Mutations in a nanobody directed at a polymerase beta nucleotidyltransferase domain

The nanobody (VHH) covered a largely helical surface, where aromatic and aliphatic side chains lay beside charged ones, on a polymerase beta nucleotidyltransferase domain-containing protein from the Patescibacteria group. All structures and binding changes described here were computed, not measured.

Target sequence: MKSTDIIIEQLKKTKPQAIILFGSAARGEMGKDSDFDLLVIQETKKDYFDRVREVRAEIRANVPLDIIVLTPKEARELPKKNSFFAQILKEGKLLYGRI

Starting nanobody: QVQLVETGGGLVQPGGSLRLSCTASGFYLLFYNMYWVRQAPGKGLEWLSGIGALDGSTSYARSVKGRFTISRDNAKNTLYLQMNSLQPDDTAVYFCVKLSLGYSPDSLTFYWGQGTQVTVSS

Modelled complex:
Amino acid sequence: MKSTDIIIEQLKKTKPQAIILFGSAARGEMGKDSDFDLLVIQETKKDYFDRVREVRAEIRANVPLDIIVLTPKEARELPKKNSFFAQILKEGKLLYGRI
Amino acid sequence: QVQLVETGGGLVQPGGSLRLSCTASGFYLLFYNMYWVRQAPGKGLEWLSGIGALDGSTSYARSVKGRFTISRDNAKNTLYLQMNSLQPDDTAVYFCVKLSLGYSPDSLTFYWGQGTQVTVSS
């Protein structure tokens, strides 16, 4: 079972709407020092730092991870205001769920 | 590779202004809590200001509130510190800092730039 499959199964416990791979891994450009860059879309009322800590706490694999957690509303609105995020959605690979 | 490069330091007279820049590479500033921290000669580290991930909420130490303004330009992936009404006790090396989660649960990692010197002297 690939490390990404294990991480996705662990993340399902938070009941995400979607999980998206982005960054160098999504482009097929992983190096030895590269993190897996994950965007998790899920409903939450927690502030940003707490939502990221909560999601990270469910992952028990010892791999380098960089995790972004957005609500569905934030994921719809942020591309309108931020070209970096629009690029994440354009280049990202959907691993679970639907946007 | 995470890199933070501060620029914009220098020598200014009391009452003067400077704008510090911190250009980030290897990550998108928008998604991380970012901070400015300084170290005066012979002193410990002093937290100055922070900007929150996503919403951009700002916070300031009491010693700089009203004089310093943190901001970011997401298109340039650059963090700024506008410093006004500078006084001699603002003399320090100024650092740009990224807060990250560590590899173990509950751990935190701070990534630091190399710093830029600010000297306030007549």

Residues were numbered sequentially along each chain, not by an antibody scheme. Initially, the binder's CDR1 lay against target D66, I68, L78, F84, F85 and I88, CDR2 against Y48 and L70, and CDR3 against F49, V52, R53, R56 and P64. Each trial mutated the best binder so far, termed the parent sequence.

Trial 1. Of the starting design and the F31I/G52R/T109I variant, the better predicted binder was the variant. In CDR1, F31 had rested on target I68, L78 and F85, whereas the smaller I31 met Y48, I68 and F84. In CDR2, R52 formed a salt bridge with target D47 where glycine had made no lasting contact. Binder position 109 had no stable partner either way. The charge pair plausibly helped, although no mutation was isolated. All three were carried forward.

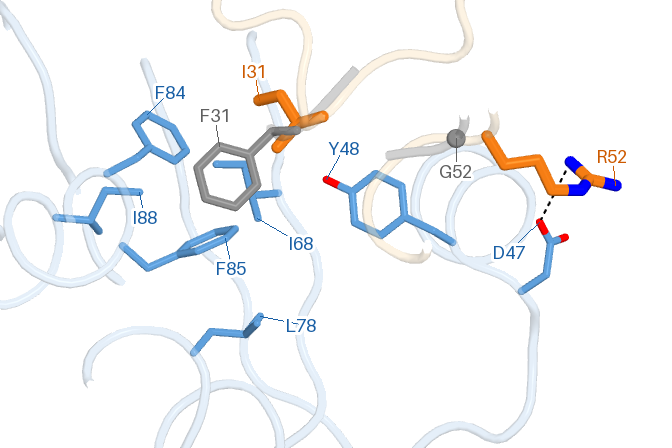
F31I and G52R near target D47, Y48, I68, L78, F84 and F85, with old side chains gray, new ones orange and target residues blue. Each close-up shows one of several predicted models, with close polar atoms joined by dashes; the description keeps to bonds found in a majority of the models.

Trial 2. The computed binding outlook for A53M/L101H was strongly negative. In the parent sequence, A53 of CDR2 sat against target Y48, and L101 of CDR3 nestled among target F49, V52, R53 and R56. The variant could not be placed reliably. Methionine may have crowded a tight site, or polar histidine may have suited the leucine's niche poorly.

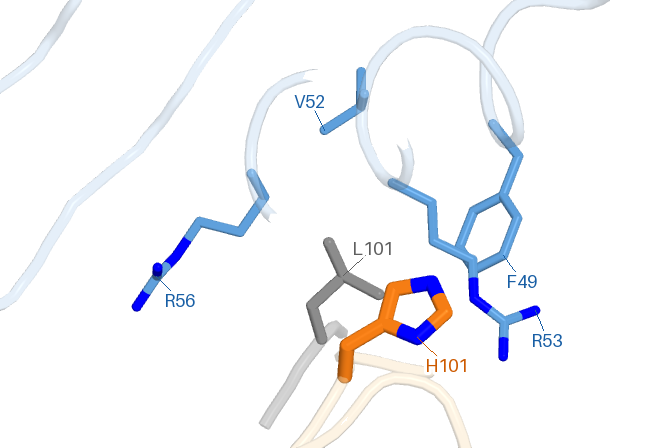
L101H, overlaid on the parent pose, with target F49, V52, R53 and R56.

Trial 3. After N33V/L99N, modelled binding fell far below that of the parent sequence. Binder L99 in CDR3 had leaned on target F49, which N33 in CDR1 only grazed. No dependable pose emerged, but a polar amide would be expected to cover that aromatic ring less well than leucine.

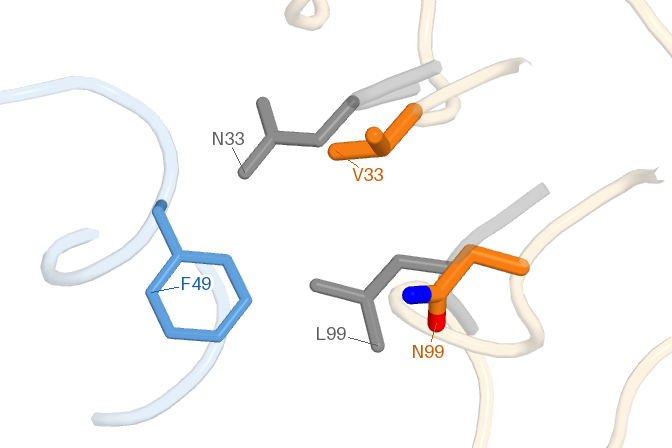
L99N and N33V beside target F49.

Trial 4. The L30K/N33D/R52Y variant was predicted to bind much worse, and its position on the target was uncertain. It put a charge where binder L30 had met target F85, put another near target F49, and removed the cationic partner of target D47. Any of these could have contributed.

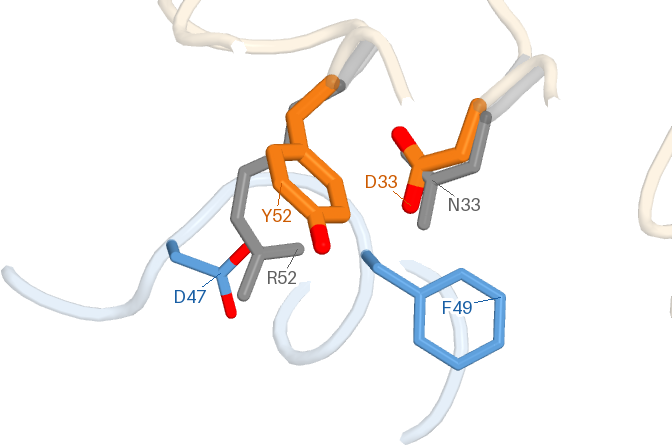
R52Y and N33D, overlaid on the parent pose, with target D47 and F49.

Trial 5. The Y32R/L99W/Y103N form was predicted to perform far worse than the parent sequence. Binder Y32 and Y103 had only brushed target D66 and R56, respectively, while L99 lay against target F49. Tryptophan, although hydrophobic, may have been too bulky there, but without a trustworthy pose the loss of the tyrosines could not be discounted.

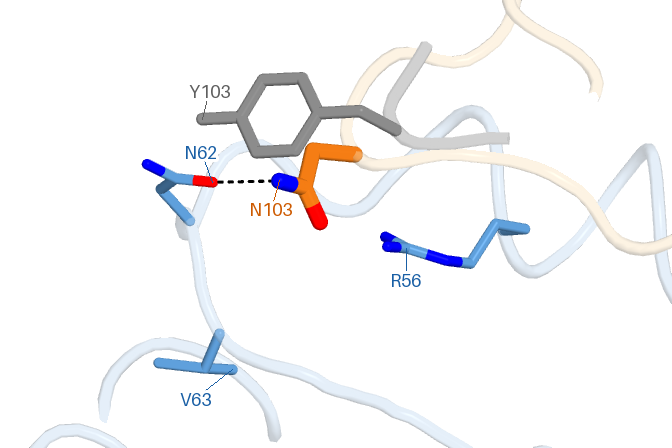
Y103N near target R56, N62 and V63.

Trial 6. L54R/L101V/Y103Q was predicted to leave a much poorer binder, with no well-defined placement. Binder L54 in CDR2 had contacted target Y48 and F85, an aromatic patch that presumably favored leucine over charged arginine. Valine at binder position 101 also offered less reach toward target F49 and V52, while glutamine replaced a tyrosine only lightly engaged with target R56.

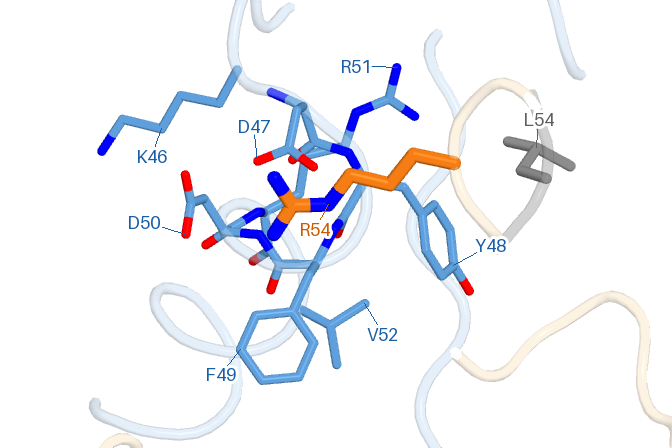
L54R, overlaid on the parent pose, with target residues K46 through V52.

Trial 7. Between the parent sequence and R52K/L54S, the prediction favored the parent by a wide margin. The variant's contacts could not be assigned. Lysine retained a positive charge for target D47, so the likelier cause was the small, polar serine, which gave up leucine's coverage of target Y48 and F85.

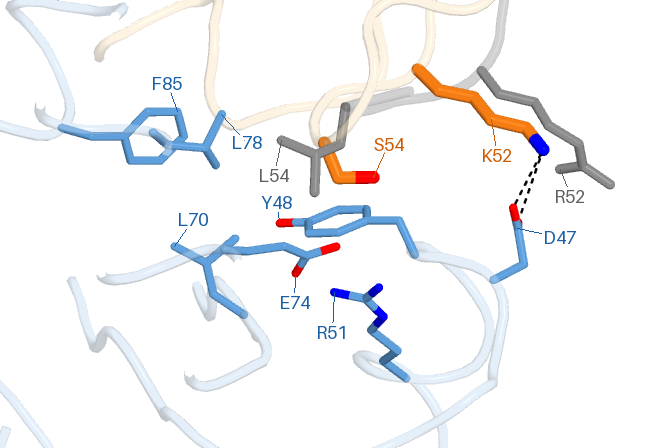
L54S and R52K with target D47, Y48, L70, L78 and F85.

Trial 8. For I31F/Y103P/D106Y, the predicted binding outlook was negative. Binder F31 met target Y48, I68 and F84, as isoleucine had. In CDR3, P103 gained a backbone hydrogen bond to target R56, and Y106 lost the aspartate's faint contact with target R53. These contacts did not clearly explain the decline.

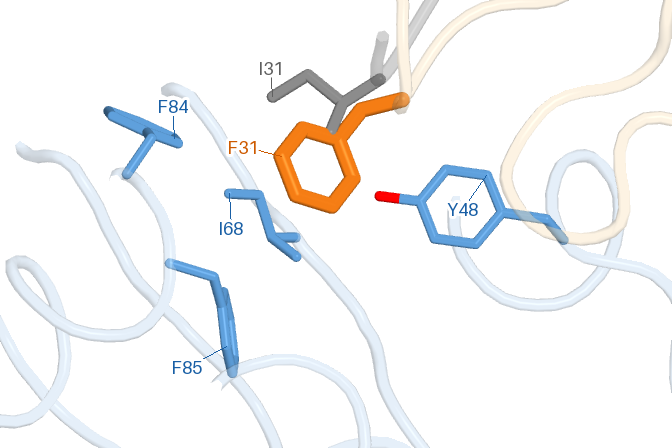
I31F among target Y48, I68, F84 and F85.

Trial 9. With Y28I/Y32I/N33M, computed binding moved sharply downward, and no reliable complex was obtained. Binder Y28 had lain against target F84, while Y32 and N33 skimmed target D66 and F49. Losing the ring-to-ring contact with F84 was one possible cause among these CDR1 changes.

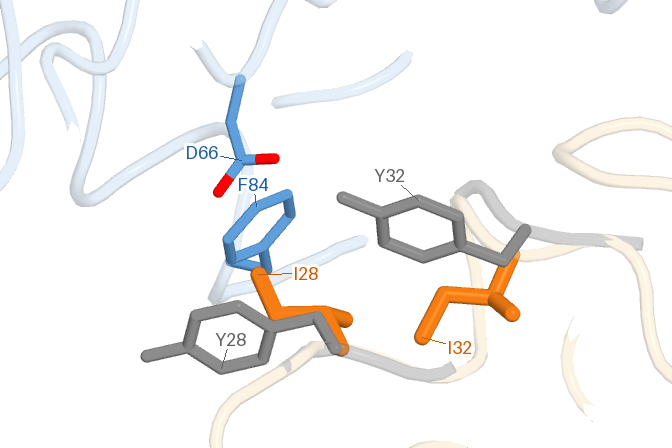
Y28I and Y32I, overlaid on the parent pose, with target D66 and F84.

Trial 10. The I31F/L99G/L101V variant was predicted to bind worse than the parent sequence. It enlarged the side chain facing target Y48, I68 and F84, and trimmed two leucines that had covered target F49. Its pose was uncertain, so weaker hydrophobic packing by CDR3 remained an inference.

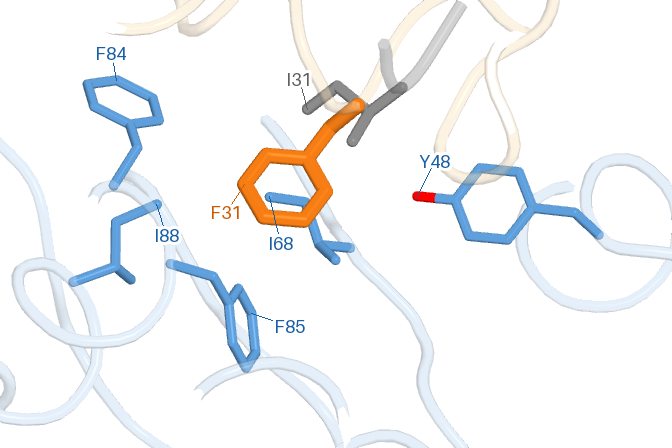
I31F with target Y48, I68, F84, F85 and I88.

Trial 11. The N33E/R52K/D106Y form performed on a par with the parent sequence in the prediction and was not retained. Binder K52 kept the salt bridge to target D47, suggesting that either cation could serve and that L54S was the main liability in trial 7. Binder E33 lost a marginal contact with target F49, and Y106 grazed target R53 as aspartate had.

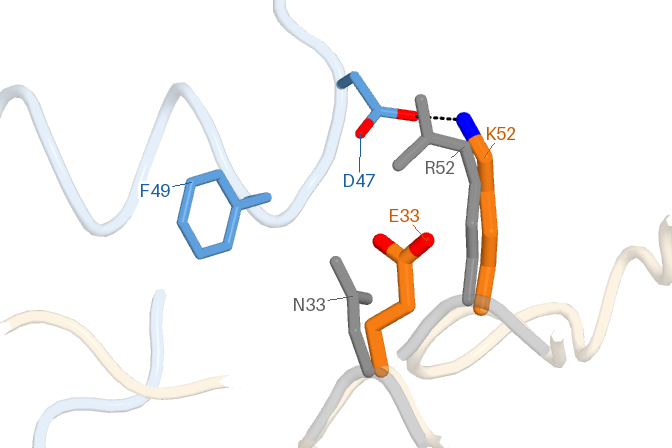
R52K and N33E beside target D47 and F49.

Trial 12. R52H/L101E/D106Y was predicted to yield a far poorer binder, for which no pose was convincing. Histidine, mostly uncharged, would pair less well with target D47, and glutamate brought a charge to the niche beside target F49 and V52. D106Y seemed less suspect, having appeared in the neutral trial 11.

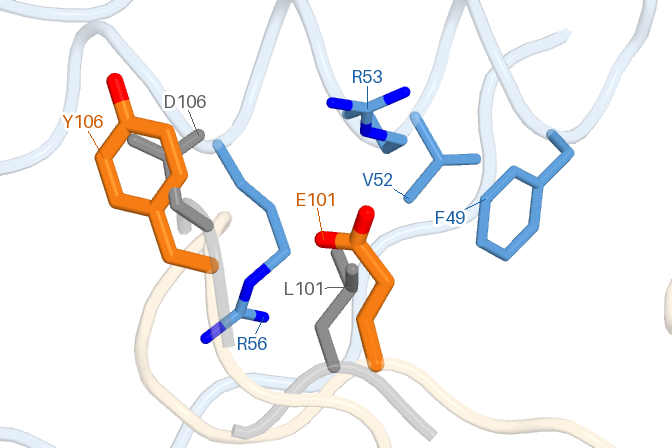
L101E and D106Y with target F49, V52, R53 and R56.

Trial 13. Of the parent sequence and I31F/D55S/P105A, neither was the better predicted binder, so the parent stayed. In CDR3, P105 had touched target A57, whereas A105 also met R56 and made a backbone hydrogen bond to R53. Binder F31 kept target Y48 and I68 but exchanged F84 for L78, and binder position 55 remained unengaged. Gains and losses may have cancelled.

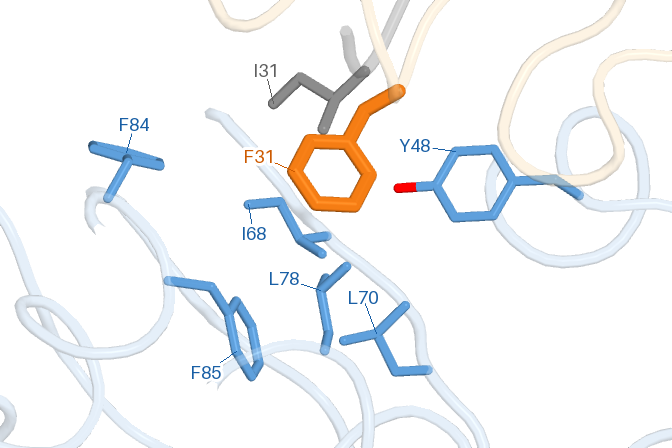
I31F with target Y48, I68, L70, L78, F84 and F85.

Trial 14. The computed outlook for D55S/Y103P/P105A was positive, and this variant became the parent sequence. Binder A105 again lay against target R56 as well as A57. Binder P103, like the tyrosine, only brushed R56, and S55 had no lasting partner. The variant differed from that of trial 13 only in having I31 and P103, so either or both apparently mattered, with proline perhaps stiffening CDR3.

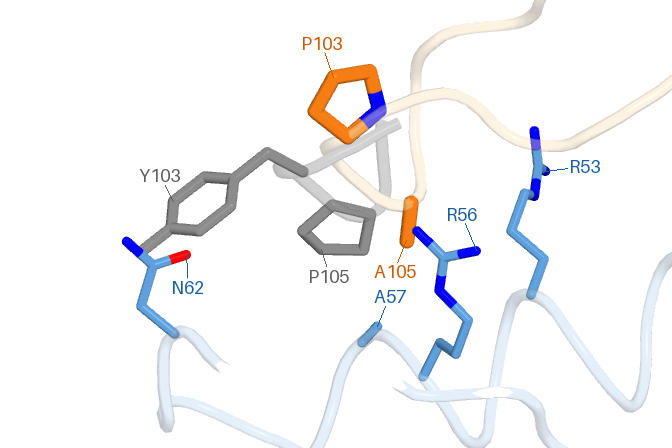
P105A and Y103P near target R53, R56, A57 and N62.

Trial 15. After S107I/F110Y, modelled binding moved upward, and both mutations were carried forward. Neither CDR3 position made persistent contact with the target before or after, so the contacts did not explain the gain. An indirect effect on loop shape was possible.

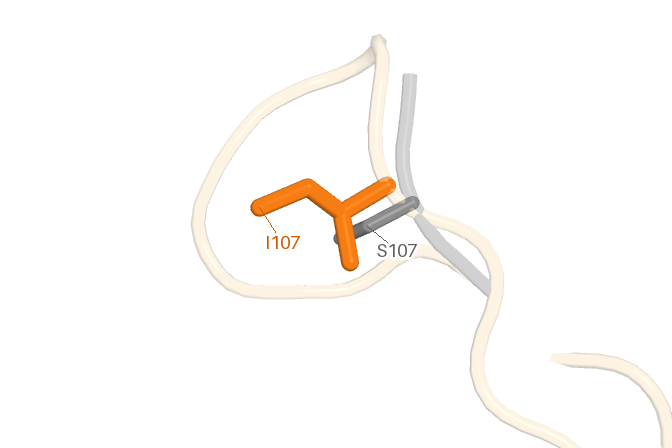
S107I, with no target residue near enough to be drawn.

Trial 16. The A53Y/G102Q/A105D variant was expected to bind much worse and could not be positioned with confidence. All three mutations enlarged small binder residues: A53 had abutted target Y48, while G102 and A105 had made backbone hydrogen bonds to target R56 and R53, respectively. Larger side chains may have prevented this close approach, even though aspartate complemented the arginines in charge.

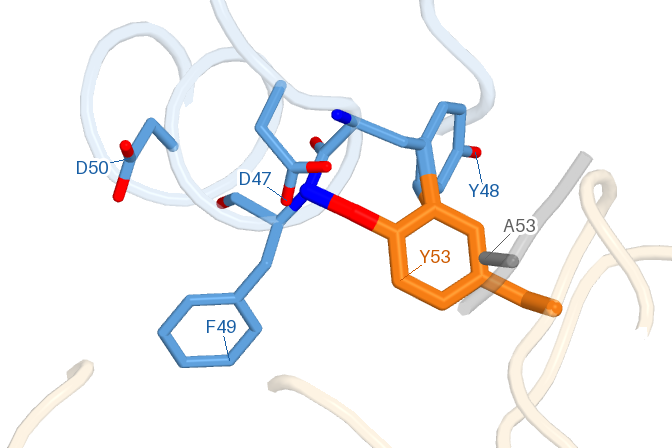
A53Y beside target D47, Y48, F49 and D50.

Trial 17. The L101E/L108Q form was expected to perform far worse than the parent sequence. Binder E101 kept contact with target R56 but lost F49, V52 and R53. Binder Q108 only skimmed target F49 and R53, where leucine had rested on F49, and binder A105 no longer lay against target R56. The patch appeared to need nonpolar side chains despite its arginines, whose long stems also offer hydrophobic surface.

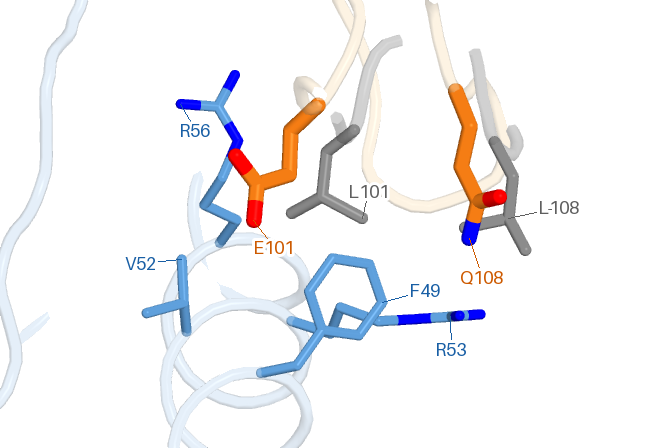
L101E and L108Q with target F49, V52, R53 and R56.

The best design was that of trial 15, carrying F31I/G52R/D55S/Y103P/P105A/S107I/T109I/F110Y. It was predicted to bind far better than the starting nanobody, with moderate confidence in the modelled interface.

Final sequence: QVQLVETGGGLVQPGGSLRLSCTASGFYLLIYNMYWVRQAPGKGLEWLSGIRALSGSTSYARSVKGRFTISRDNAKNTLYLQMNSLQPDDTAVYFCVKLSLGPSADILIYYWGQGTQVTVSS

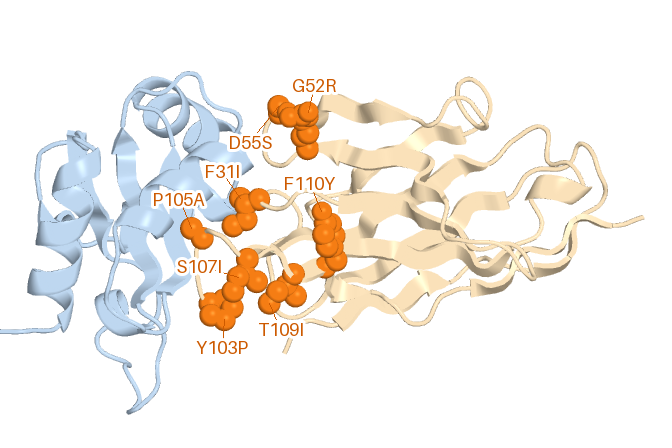
The final complex, with the target pale blue, the binder pale orange and side chains differing from the start as orange spheres.

Overall, the predictions favored hydrophobic coverage of the target's aromatic residues. Binder L99, L101 and L108 surrounded target F49, with L101 extending to V52, R53 and R56. Binder L30, I31 and L54 together covered target Y48, I68, L78 and F85, while binder Y28 met target F84 and hydrogen-bonded to N82. The predictions also favored arginine or lysine at binder position 52 opposite target D47, a small residue at binder position 53 against target Y48, and compact G102, P103 and A105 in CDR3, making backbone hydrogen bonds to target R53 and R56. Because mutations came in groups, these preferences remained inferences. The changes to avoid, by these predictions, were making the interface leucines polar, charged or differently sized, removing the positive charge opposite target D47, and adding bulk at binder positions 53, 102 and 105.